# Substitutions in a nanobody against a DUF1840 protein

The target is a DUF1840 domain-containing protein from Betaproteobacteria.

Target sequence: MLYKFKSKAAGDVIMTGPIGDAVLRTMGKEPGAKGIVLPADMPGAIAALESAVLAEEQARQQAEADARADGKTLPPREGVSLRQRAWPLVEMMKRAHAADEEIVWGV

Starting nanobody, numbered sequentially along the chain: QVQLQESGGGLVQAGGSLRLSCAASGSLSGISAMTWYRQAPGKQREWVATMTIDGRTAYASSVEGRFTLSRDNAKNTVYLQMNSLKPEDTAVYYCNLGILFEAYWGQGTQVTVSS

Here is the predicted structure of the unmutated complex.
Amino acid sequence: MLYKFKSKAAGDVIMTGPIGDAVLRTMGKEPGAKGIVLPADMPGAIAALESAVLAEEQARQQAEADARADGKTLPPREGVSLRQRAWPLVEMMKRAHAADEEIVWGV
Amino acid sequence: QVQLQESGGGLVQAGGSLRLSCAASGSLSGISAMTWYRQAPGKQREWVATMTIDGRTAYASSVEGRFTLSRDNAKNTVYLQMNSLKPEDTAVYYCNLGILFEAYWGQGTQVTVSS
């Protein structure tokens, strides 16, 4: 189960189903087999994803501070950060928006 | 658990103004963005405006210069001031709250702009 995002403005971006679902929800899209992001919607989608990445970083920092107050450390983060997972689509949208090109998947 | 309460919709003549509110309550740790969308009959939902956790705002080109976001952090409320309304602004307006990579939707509030 994979999402494959395509645009004339950039190379394809591939995500696993769970990652793509989370990213689409953050962009105000319903997860699904096919869809489109129009250039007019890209500034809001970019802003929401960048803010979600920032919120995750801040939540991690707060959790580390709370653990230190208890004399503990958090276990290492498993896997890649959400920034690393979402970044390719953010870059794709920036390029597509500048080029006035849509992004599609499943079509 | 998160609840959103939208208000401020209604009927207004072209050129008029409305102020929408979206109040958030519940477990609000990790808010990433508050966003307004709208959906007119027979059309896909479209993005209107976003406020990020660091206070940046972005607007769809169709509303830029006419709509303004503001917030009251003490009340966890975002406002959408809608000026110079046009019949094409007629839609159900939805508030969306992003918490990390999850999203919560309000019930929608109807805005009708008569010519």

All structures and binding effects here are computed predictions of the interface, not measurements.

## Alanine in place of Ser32, valine in place of Ala58

The nanobody's Ser32, in CDR1, makes a backbone hydrogen bond to target Ser51 and rests against target Ala52. Ala58, in CDR2, has no steady contact.

This design is predicted to bind more tightly and becomes the parent sequence. Ala32 keeps both interactions, so the serine hydroxyl seems dispensable. Val58 reaches target Pro43, a nonpolar contact that may explain the gain, although nanobody Glu102 loses its salt bridge to target Arg25.

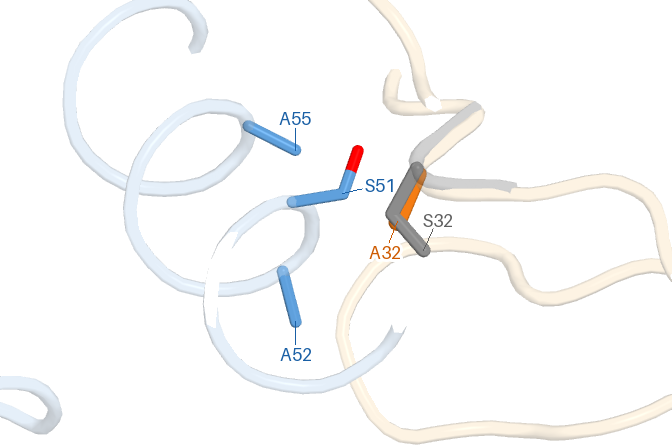
Alanine in place of Ser32 near target Ser51, Ala52 and Ala55, with the old side chain gray, the new one orange and target residues blue. Only one of the repeated predictions is pictured each time, with dashes for its possible hydrogen bonds; a bond that most other predictions lack is treated as absent in the text.

## Histidine in place of Ala32, histidine in place of Arg56, aspartate in place of Ala103

Ala32 sits against target Ser51 and Ala52, Arg56 forms a salt bridge with target Glu50, and Ala103, in CDR3, touches target Arg25.

Predicted binding is much weaker, and no reliable complex emerges. Histidine may be too large at position 32 and, being mostly neutral, is a poor replacement for arginine.

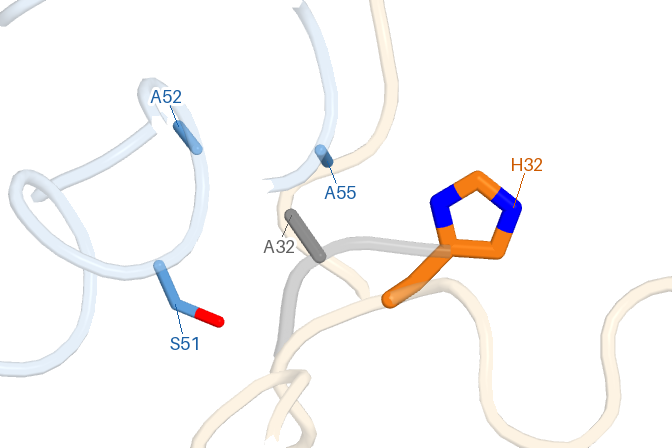
Histidine in place of Ala32, overlaid on the parent pose near target Ser51 and Ala52.

## Phenylalanine in place of Arg56, leucine in place of Phe101

Arg56 pairs with target Glu50, while Phe101, in CDR3, lies against target Ala22, Thr26, Ala52 and Leu82.

The pair is predicted to bind far more weakly, with no dependable pose. Leucine stays hydrophobic, whereas phenylalanine cannot form a salt bridge, making position 56 the likelier cause.

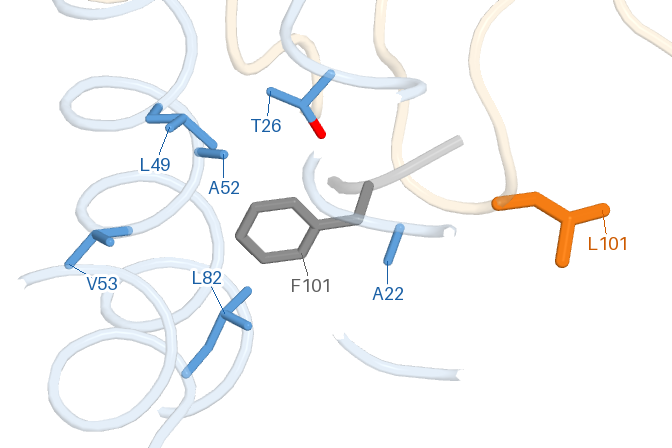
Leucine in place of Phe101, overlaid on the parent pose near target Ala22, Thr26, Ala52 and Leu82.

## Leucine in place of Ile53, leucine in place of Thr57, isoleucine in place of Phe101

Ile53, in CDR2, makes a backbone hydrogen bond to target Ser51 and covers target Leu54 and Ala55. Thr57 has no steady partner, and Phe101 occupies the largely nonpolar patch around target Ala22 and Leu82.

Tighter binding is predicted, and all three substitutions enter the parent sequence. Leu53 keeps the same contacts, Leu57 makes no lasting ones, and Ile101 retains only target Ala22 and Leu82. These contacts do not explain the gain.

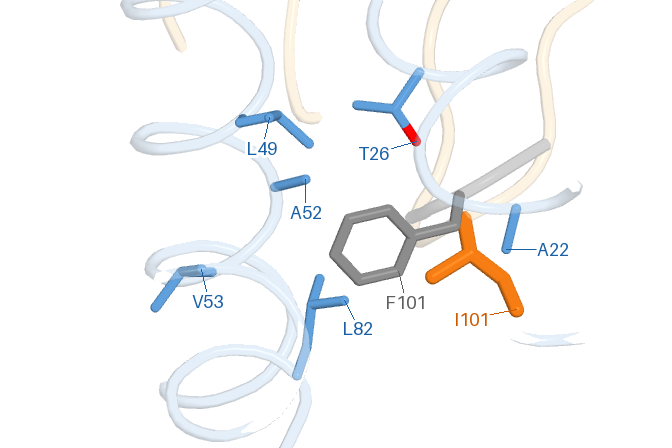
Isoleucine in place of Phe101 near target Ala22, Thr26, Ala52 and Leu82.

## Alanine in place of Leu53, tyrosine in place of Asp54, leucine in place of Val58, aspartate in place of Ala103

Leu53 and Asp54 both touch target Leu54, with Leu53 also meeting target Ser51 and Ala55. Val58 contacts target Pro43, and Ala103 target Arg25.

This design is predicted to bind much more weakly and finds no convincing pose. Shortening Leu53 probably sacrifices hydrophobic contact, but any of the four could contribute.

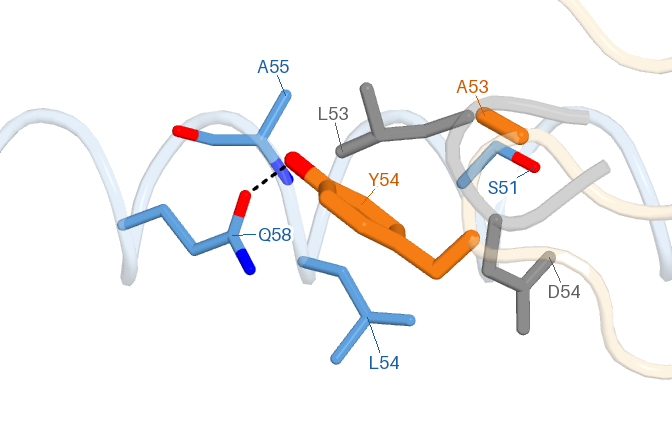
Tyrosine in place of Asp54 and alanine in place of Leu53 near target Ser51, Leu54 and Ala55.

## Glycine in place of Ile31, isoleucine in place of Leu100, lysine in place of Ile101

Ile31 grazes target Ala55, Leu100 leans on it, and Ile101 contacts target Ala22 and Leu82.

The prediction is weaker binding. Gly31 still grazes target Ala55, while Ile100 keeps that contact and adds target Glu56. Lys101 holds target Ala22 but loses Leu82 and comes near target Arg85, so charge repulsion is a plausible cost.

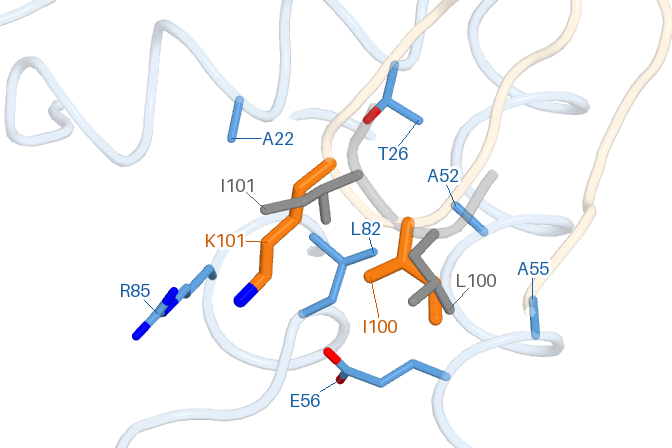
Isoleucine in place of Leu100 and lysine in place of Ile101 near target Ala22, Ala55, Leu82 and Arg85.

## Arginine in place of Ser29, valine in place of Ile31, valine in place of Gly98, phenylalanine in place of Ile101

Ser29 and Gly98 have no steady contacts, Ile31 brushes target Ala55, and Ile101 meets target Ala22 and Leu82.

Together these are predicted to bind more tightly, giving a new parent sequence. Val98 reaches target Thr26. Phe101 spans target Ala22, Ala52, Glu56 and Leu82, with a backbone hydrogen bond to target Arg25. Nanobody Ala33 gains target Ala48, while Leu100 leaves target Ala55. Arg29 and Val31 make no steady contact, so fuller CDR3 packing probably accounts for the gain.

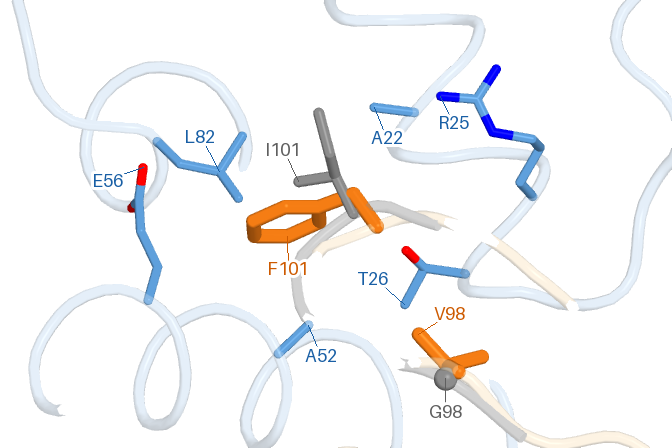
Phenylalanine in place of Ile101 and valine in place of Gly98 near target Ala22, Arg25, Thr26 and Leu82.

## Serine in place of Ala32, aspartate in place of Thr52

Ala32 meets target Ser51 and Ala52, and Thr52, in CDR2, rests on target Ala47 and Ser51.

Binding is predicted to be far weaker, without a trustworthy pose. Serine fits in the starting nanobody, so suspicion falls on Asp52, a charge facing an uncharged patch of helix.

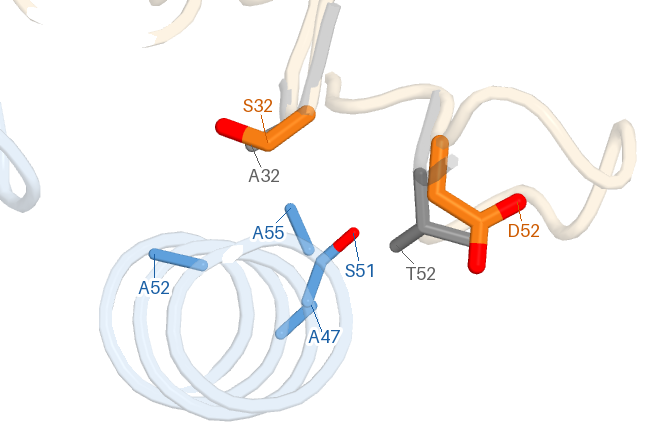
Serine in place of Ala32 and aspartate in place of Thr52, overlaid on the parent pose near target Ala47, Ser51 and Ala52.

## Aspartate in place of Thr52, glutamate in place of Arg56, methionine in place of Phe101

Thr52 touches target Ala47 and Ser51, Arg56 pairs with target Glu50, and Phe101 fills the patch around target Ala22.

The design is predicted to bind much more weakly. Asp52 only skims target Ser51, Glu56 has no steady partner, and Met101 contacts target Ala22, Val23 and Leu82. Nanobody Val58 loses target Pro43, and the Glu102 salt bridge to target Arg25, present again in the parent sequence, breaks. Adding acids near target Glu50 likely repels CDR2.

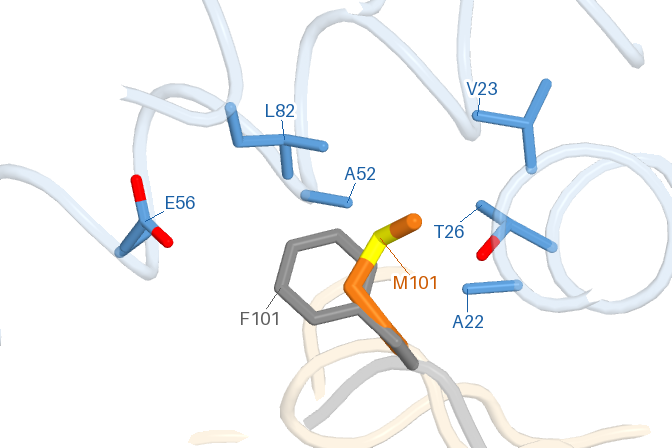
Methionine in place of Phe101 near target Ala22, Val23 and Leu82.

## Glycine in place of Ala32, tyrosine in place of Leu53, aspartate in place of Phe101

Ala32 and Leu53 both make backbone hydrogen bonds to target Ser51, and Phe101 lies against target Ala22 and Leu82.

Predicted binding weakens sharply. Tyr53 keeps its bond and extends to target Gln58, but Gly32 and Asp101 disengage, and nanobody Ala33, Val58 and Glu102 also lose contacts. Aspartate probably suits the nonpolar patch poorly, and glycine may loosen CDR1.

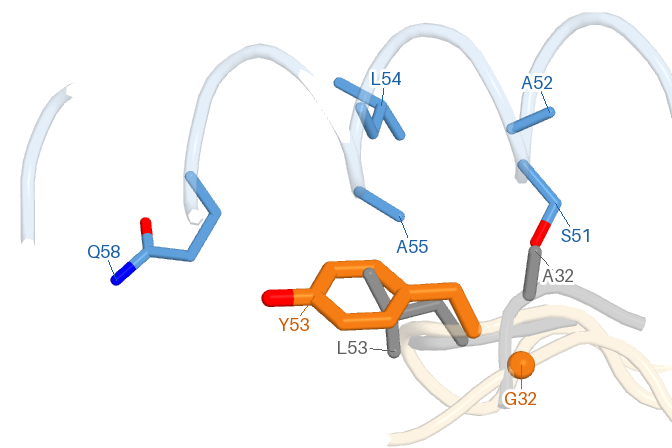
Tyrosine in place of Leu53 and glycine in place of Ala32 near target Ser51, Ala52, Leu54 and Gln58.

## Threonine in place of Ala33, serine in place of Thr52, asparagine in place of Leu53, isoleucine in place of Phe101

Ala33, Thr52 and Leu53 line the target helix from Ala47 to Ala55, while Phe101 reaches across to target Ala22 and Leu82.

This combination is predicted to bind far more weakly. Thr33 and Ser52 make only glancing contact. Asn53 hydrogen-bonds to the target Ser51 backbone but leaves target Leu54 and Ala55, and Ile101 keeps only target Ala22. Nanobody Ala32 and Glu102 also let go, though Leu100 regains target Ala55. Isoleucine at 101 is tolerated earlier, which points toward the polar replacements along the helix.

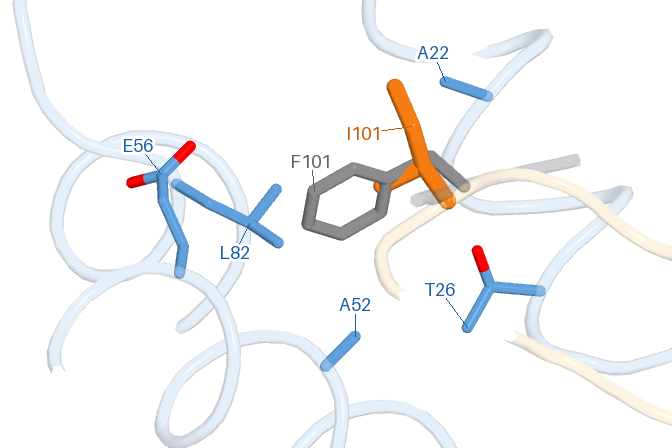
Isoleucine in place of Phe101 near target Ala22, Ala52 and Leu82.

## Lysine in place of Thr50, tyrosine in place of Leu53, lysine in place of Arg56, isoleucine in place of Glu102

Thr50 brushes target Gly44, and Leu53 covers target Leu54 and Ala55. Arg56 and Glu102 pair with target Glu50 and Arg25, respectively.

Much weaker binding is predicted, and the pose is unresolved. Ile102 cannot form a salt bridge, and the long, charged Lys50 may crowd the interface.

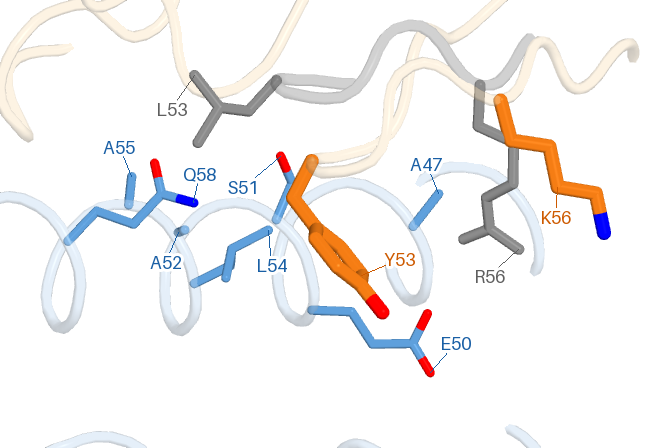
Tyrosine in place of Leu53 and lysine in place of Arg56, overlaid on the parent pose near target Glu50, Ser51 and Leu54.

## Glycine in place of Leu53, proline in place of Arg56

Leu53 contacts target Ser51, Leu54 and Ala55, beside the salt bridge from Arg56 to target Glu50.

The nanobody is predicted to bind far more weakly, and its pose shifts. Gly53 only skims target Ser51, Pro56 makes no steady contact, and Val58 leaves target Pro43. Phe101 gains target Val53 but loses its hydrogen bond. CDR2 appears to have lost both its hydrophobic and its charged anchor.

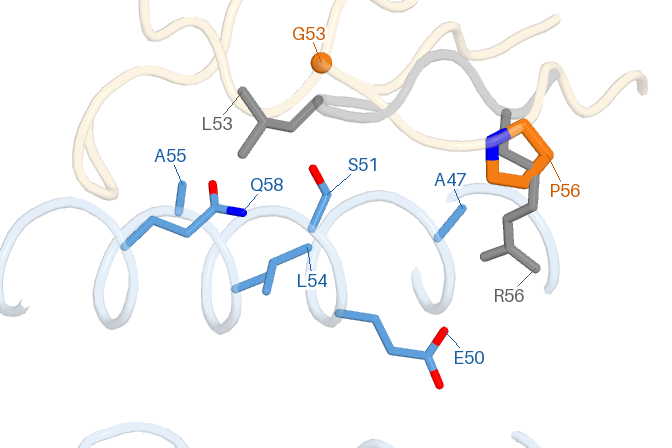
Glycine in place of Leu53 and proline in place of Arg56 near target Glu50, Ser51 and Leu54.

## Lysine in place of Ala32, asparagine in place of Val98, glutamine in place of Glu102, valine in place of Ala103

Ala32 sits against target Ser51 and Ala52, Val98 touches target Thr26, and Glu102 and Ala103 flank target Arg25.

The prediction is much weaker binding, with no reliable arrangement. Lysine may overfill position 32 and glutamine removes a paired charge, but the effects cannot be separated.

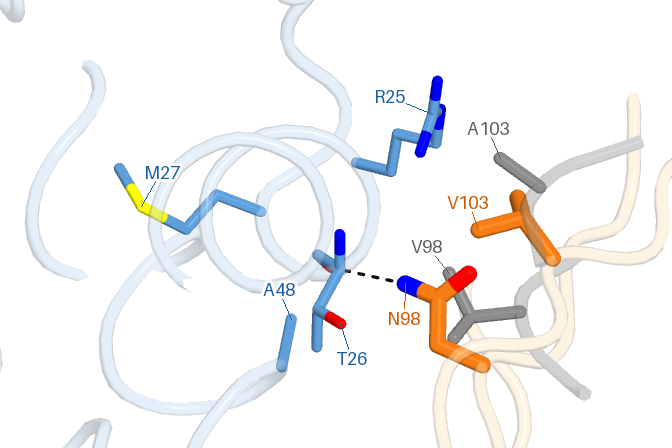
Asparagine in place of Val98 and valine in place of Ala103 near target Arg25 and Thr26.

## Serine in place of Thr50, isoleucine in place of Val98

Thr50 lightly touches target Gly44, and Val98 rests against target Thr26.

Predicted binding is about the same, and the parent sequence stays. Ser50 and Ile98 reproduce those contacts, suggesting that both sites accept a close chemical relative.

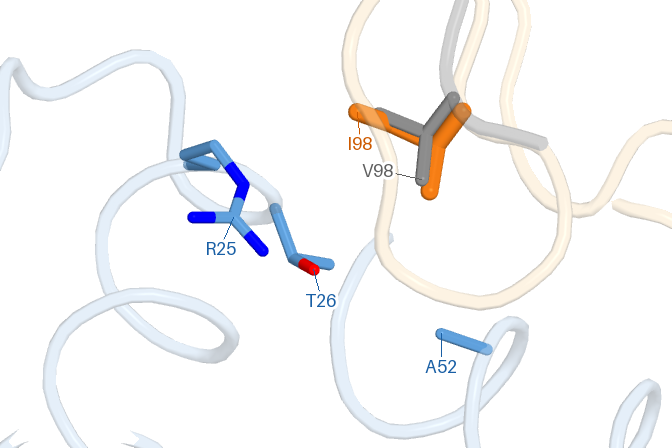
Isoleucine in place of Val98 near target Arg25, Thr26 and Ala52.

## Isoleucine in place of Val31, serine in place of Ala32, alanine in place of Val58, glycine in place of Val98

All four restore starting residues. Val31 has no steady partner, Ala32 meets target Ser51 and Ala52, and Val58 and Val98 touch target Pro43 and Thr26, respectively.

This design is predicted to bind much more weakly. Ser32 keeps its contacts and Ile31 grazes target Ala55, but Ala58 and Gly98 fall short of the target, and Ala33 loses target Ala48. The valines at 58 and 98 therefore likely contribute useful packing.

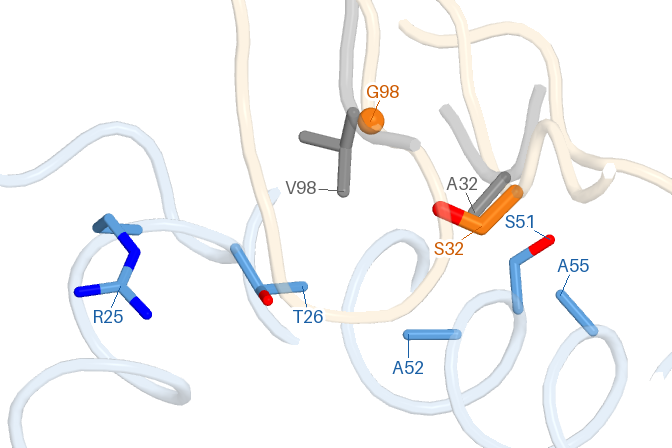
Serine in place of Ala32 and glycine in place of Val98 near target Thr26, Ser51 and Ala52.

## Arginine in place of Ala32, asparagine in place of Thr52

Ala32 and Thr52 sit on either side of target Ser51, also touching target Ala52 and Ala47, respectively.

Far weaker binding is predicted, with no credible pose. As with histidine and lysine, arginine probably needs more room than position 32 offers, though Asn52 may also contribute.

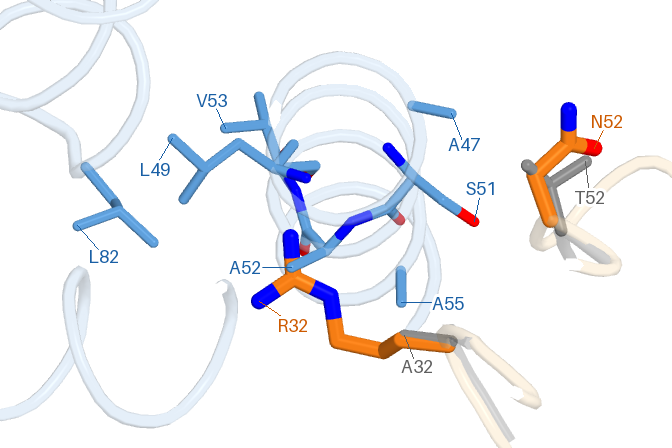
Arginine in place of Ala32 and asparagine in place of Thr52, overlaid on the parent pose near target Ala47, Ser51 and Ala52.

## Proline in place of Ala33, asparagine in place of Phe101, valine in place of Ala103

Ala33 contacts target Ala48, Phe101 the patch around target Ala22 and Leu82, and Ala103 target Arg25.

The design is predicted to bind far more weakly. Val103 keeps its contact, Pro33 moves to target Ser51, and Asn101 only brushes target Glu56, Leu82 and Arg85. Nanobody Leu100 gains target Ala59, but Ala32 loses its hydrogen bond, Val58 its contact and Glu102 its salt bridge. Asparagine likely underfills the patch, and proline may distort CDR1.

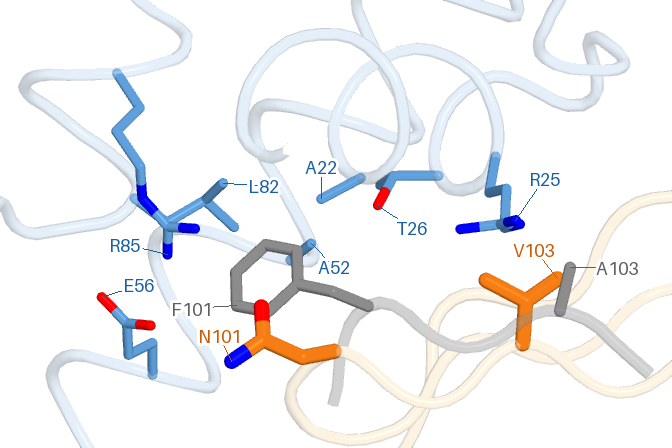
Asparagine in place of Phe101 and valine in place of Ala103 near target Arg25, Glu56, Leu82 and Arg85.

## Aspartate in place of Val98, glutamine in place of Glu102, aspartate in place of Ala103

Val98 touches target Thr26, Glu102 pairs with target Arg25, and Ala103 rests against that arginine.

Predicted binding is much weaker, and no dependable complex forms. The new acids evidently do not compensate for the lost contacts, perhaps because burying their charges is costly.

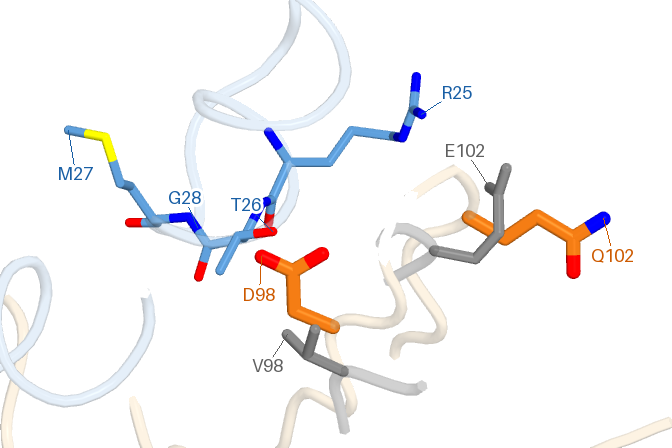
Aspartate in place of Val98 and glutamine in place of Glu102, overlaid on the parent pose near target Arg25 and Thr26.

## The best design and what the target wants

The best design carries Arg29, Val31, Ala32, Leu53, Leu57, Val58 and Val98, with Phe101 restored. It has a confidently modelled interface and is predicted to bind far more tightly than the starting nanobody.

Final sequence: QVQLQESGGGLVQAGGSLRLSCAASGSLRGVAAMTWYRQAPGKQREWVATMTLDGRLVYASSVEGRFTLSRDNAKNTVYLQMNSLKPEDTAVYYCNLVILFEAYWGQGTQVTVSS

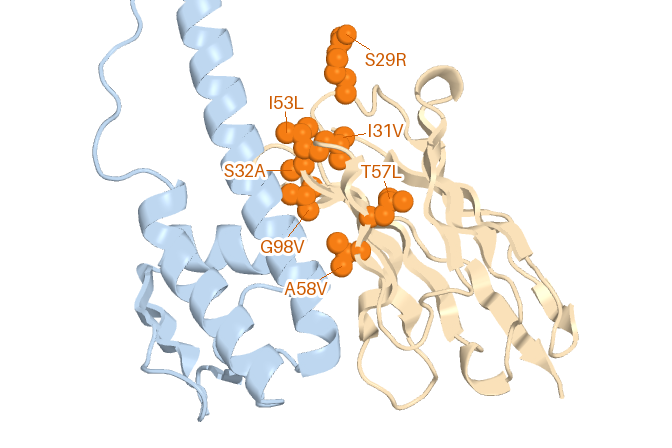
The final complex, with the target pale blue, the nanobody pale orange and side chains that differ from the start as orange spheres.

The predictions favor close, mostly nonpolar packing against the target's helices, although substitutions always come in groups, so individual roles are inferred. Along the helix around target Ser51, they favor small residues at nanobody positions 32 and 33, threonine at 52, leucine or isoleucine at 53, and valine at 58 against target Pro43. CDR3 suits valine or isoleucine at 98, alanine at 103, and phenylalanine or isoleucine at 101, facing target Ala22 and Leu82.

Nanobody Arg56 and Glu102 supply charges complementary to target Glu50 and Arg25. The framework contributes too, though it is never varied: Tyr37, Arg45 and Trp105 gather around target Gly28, and Trp47 covers target Asp41, Pro43 and Gly44.

The predictions disfavor designs with bulk at nanobody position 32, aspartate at 52 or 103, very small or small polar residues at 53, polar or charged residues at 98 or 101, or replacements for Arg56 or Glu102.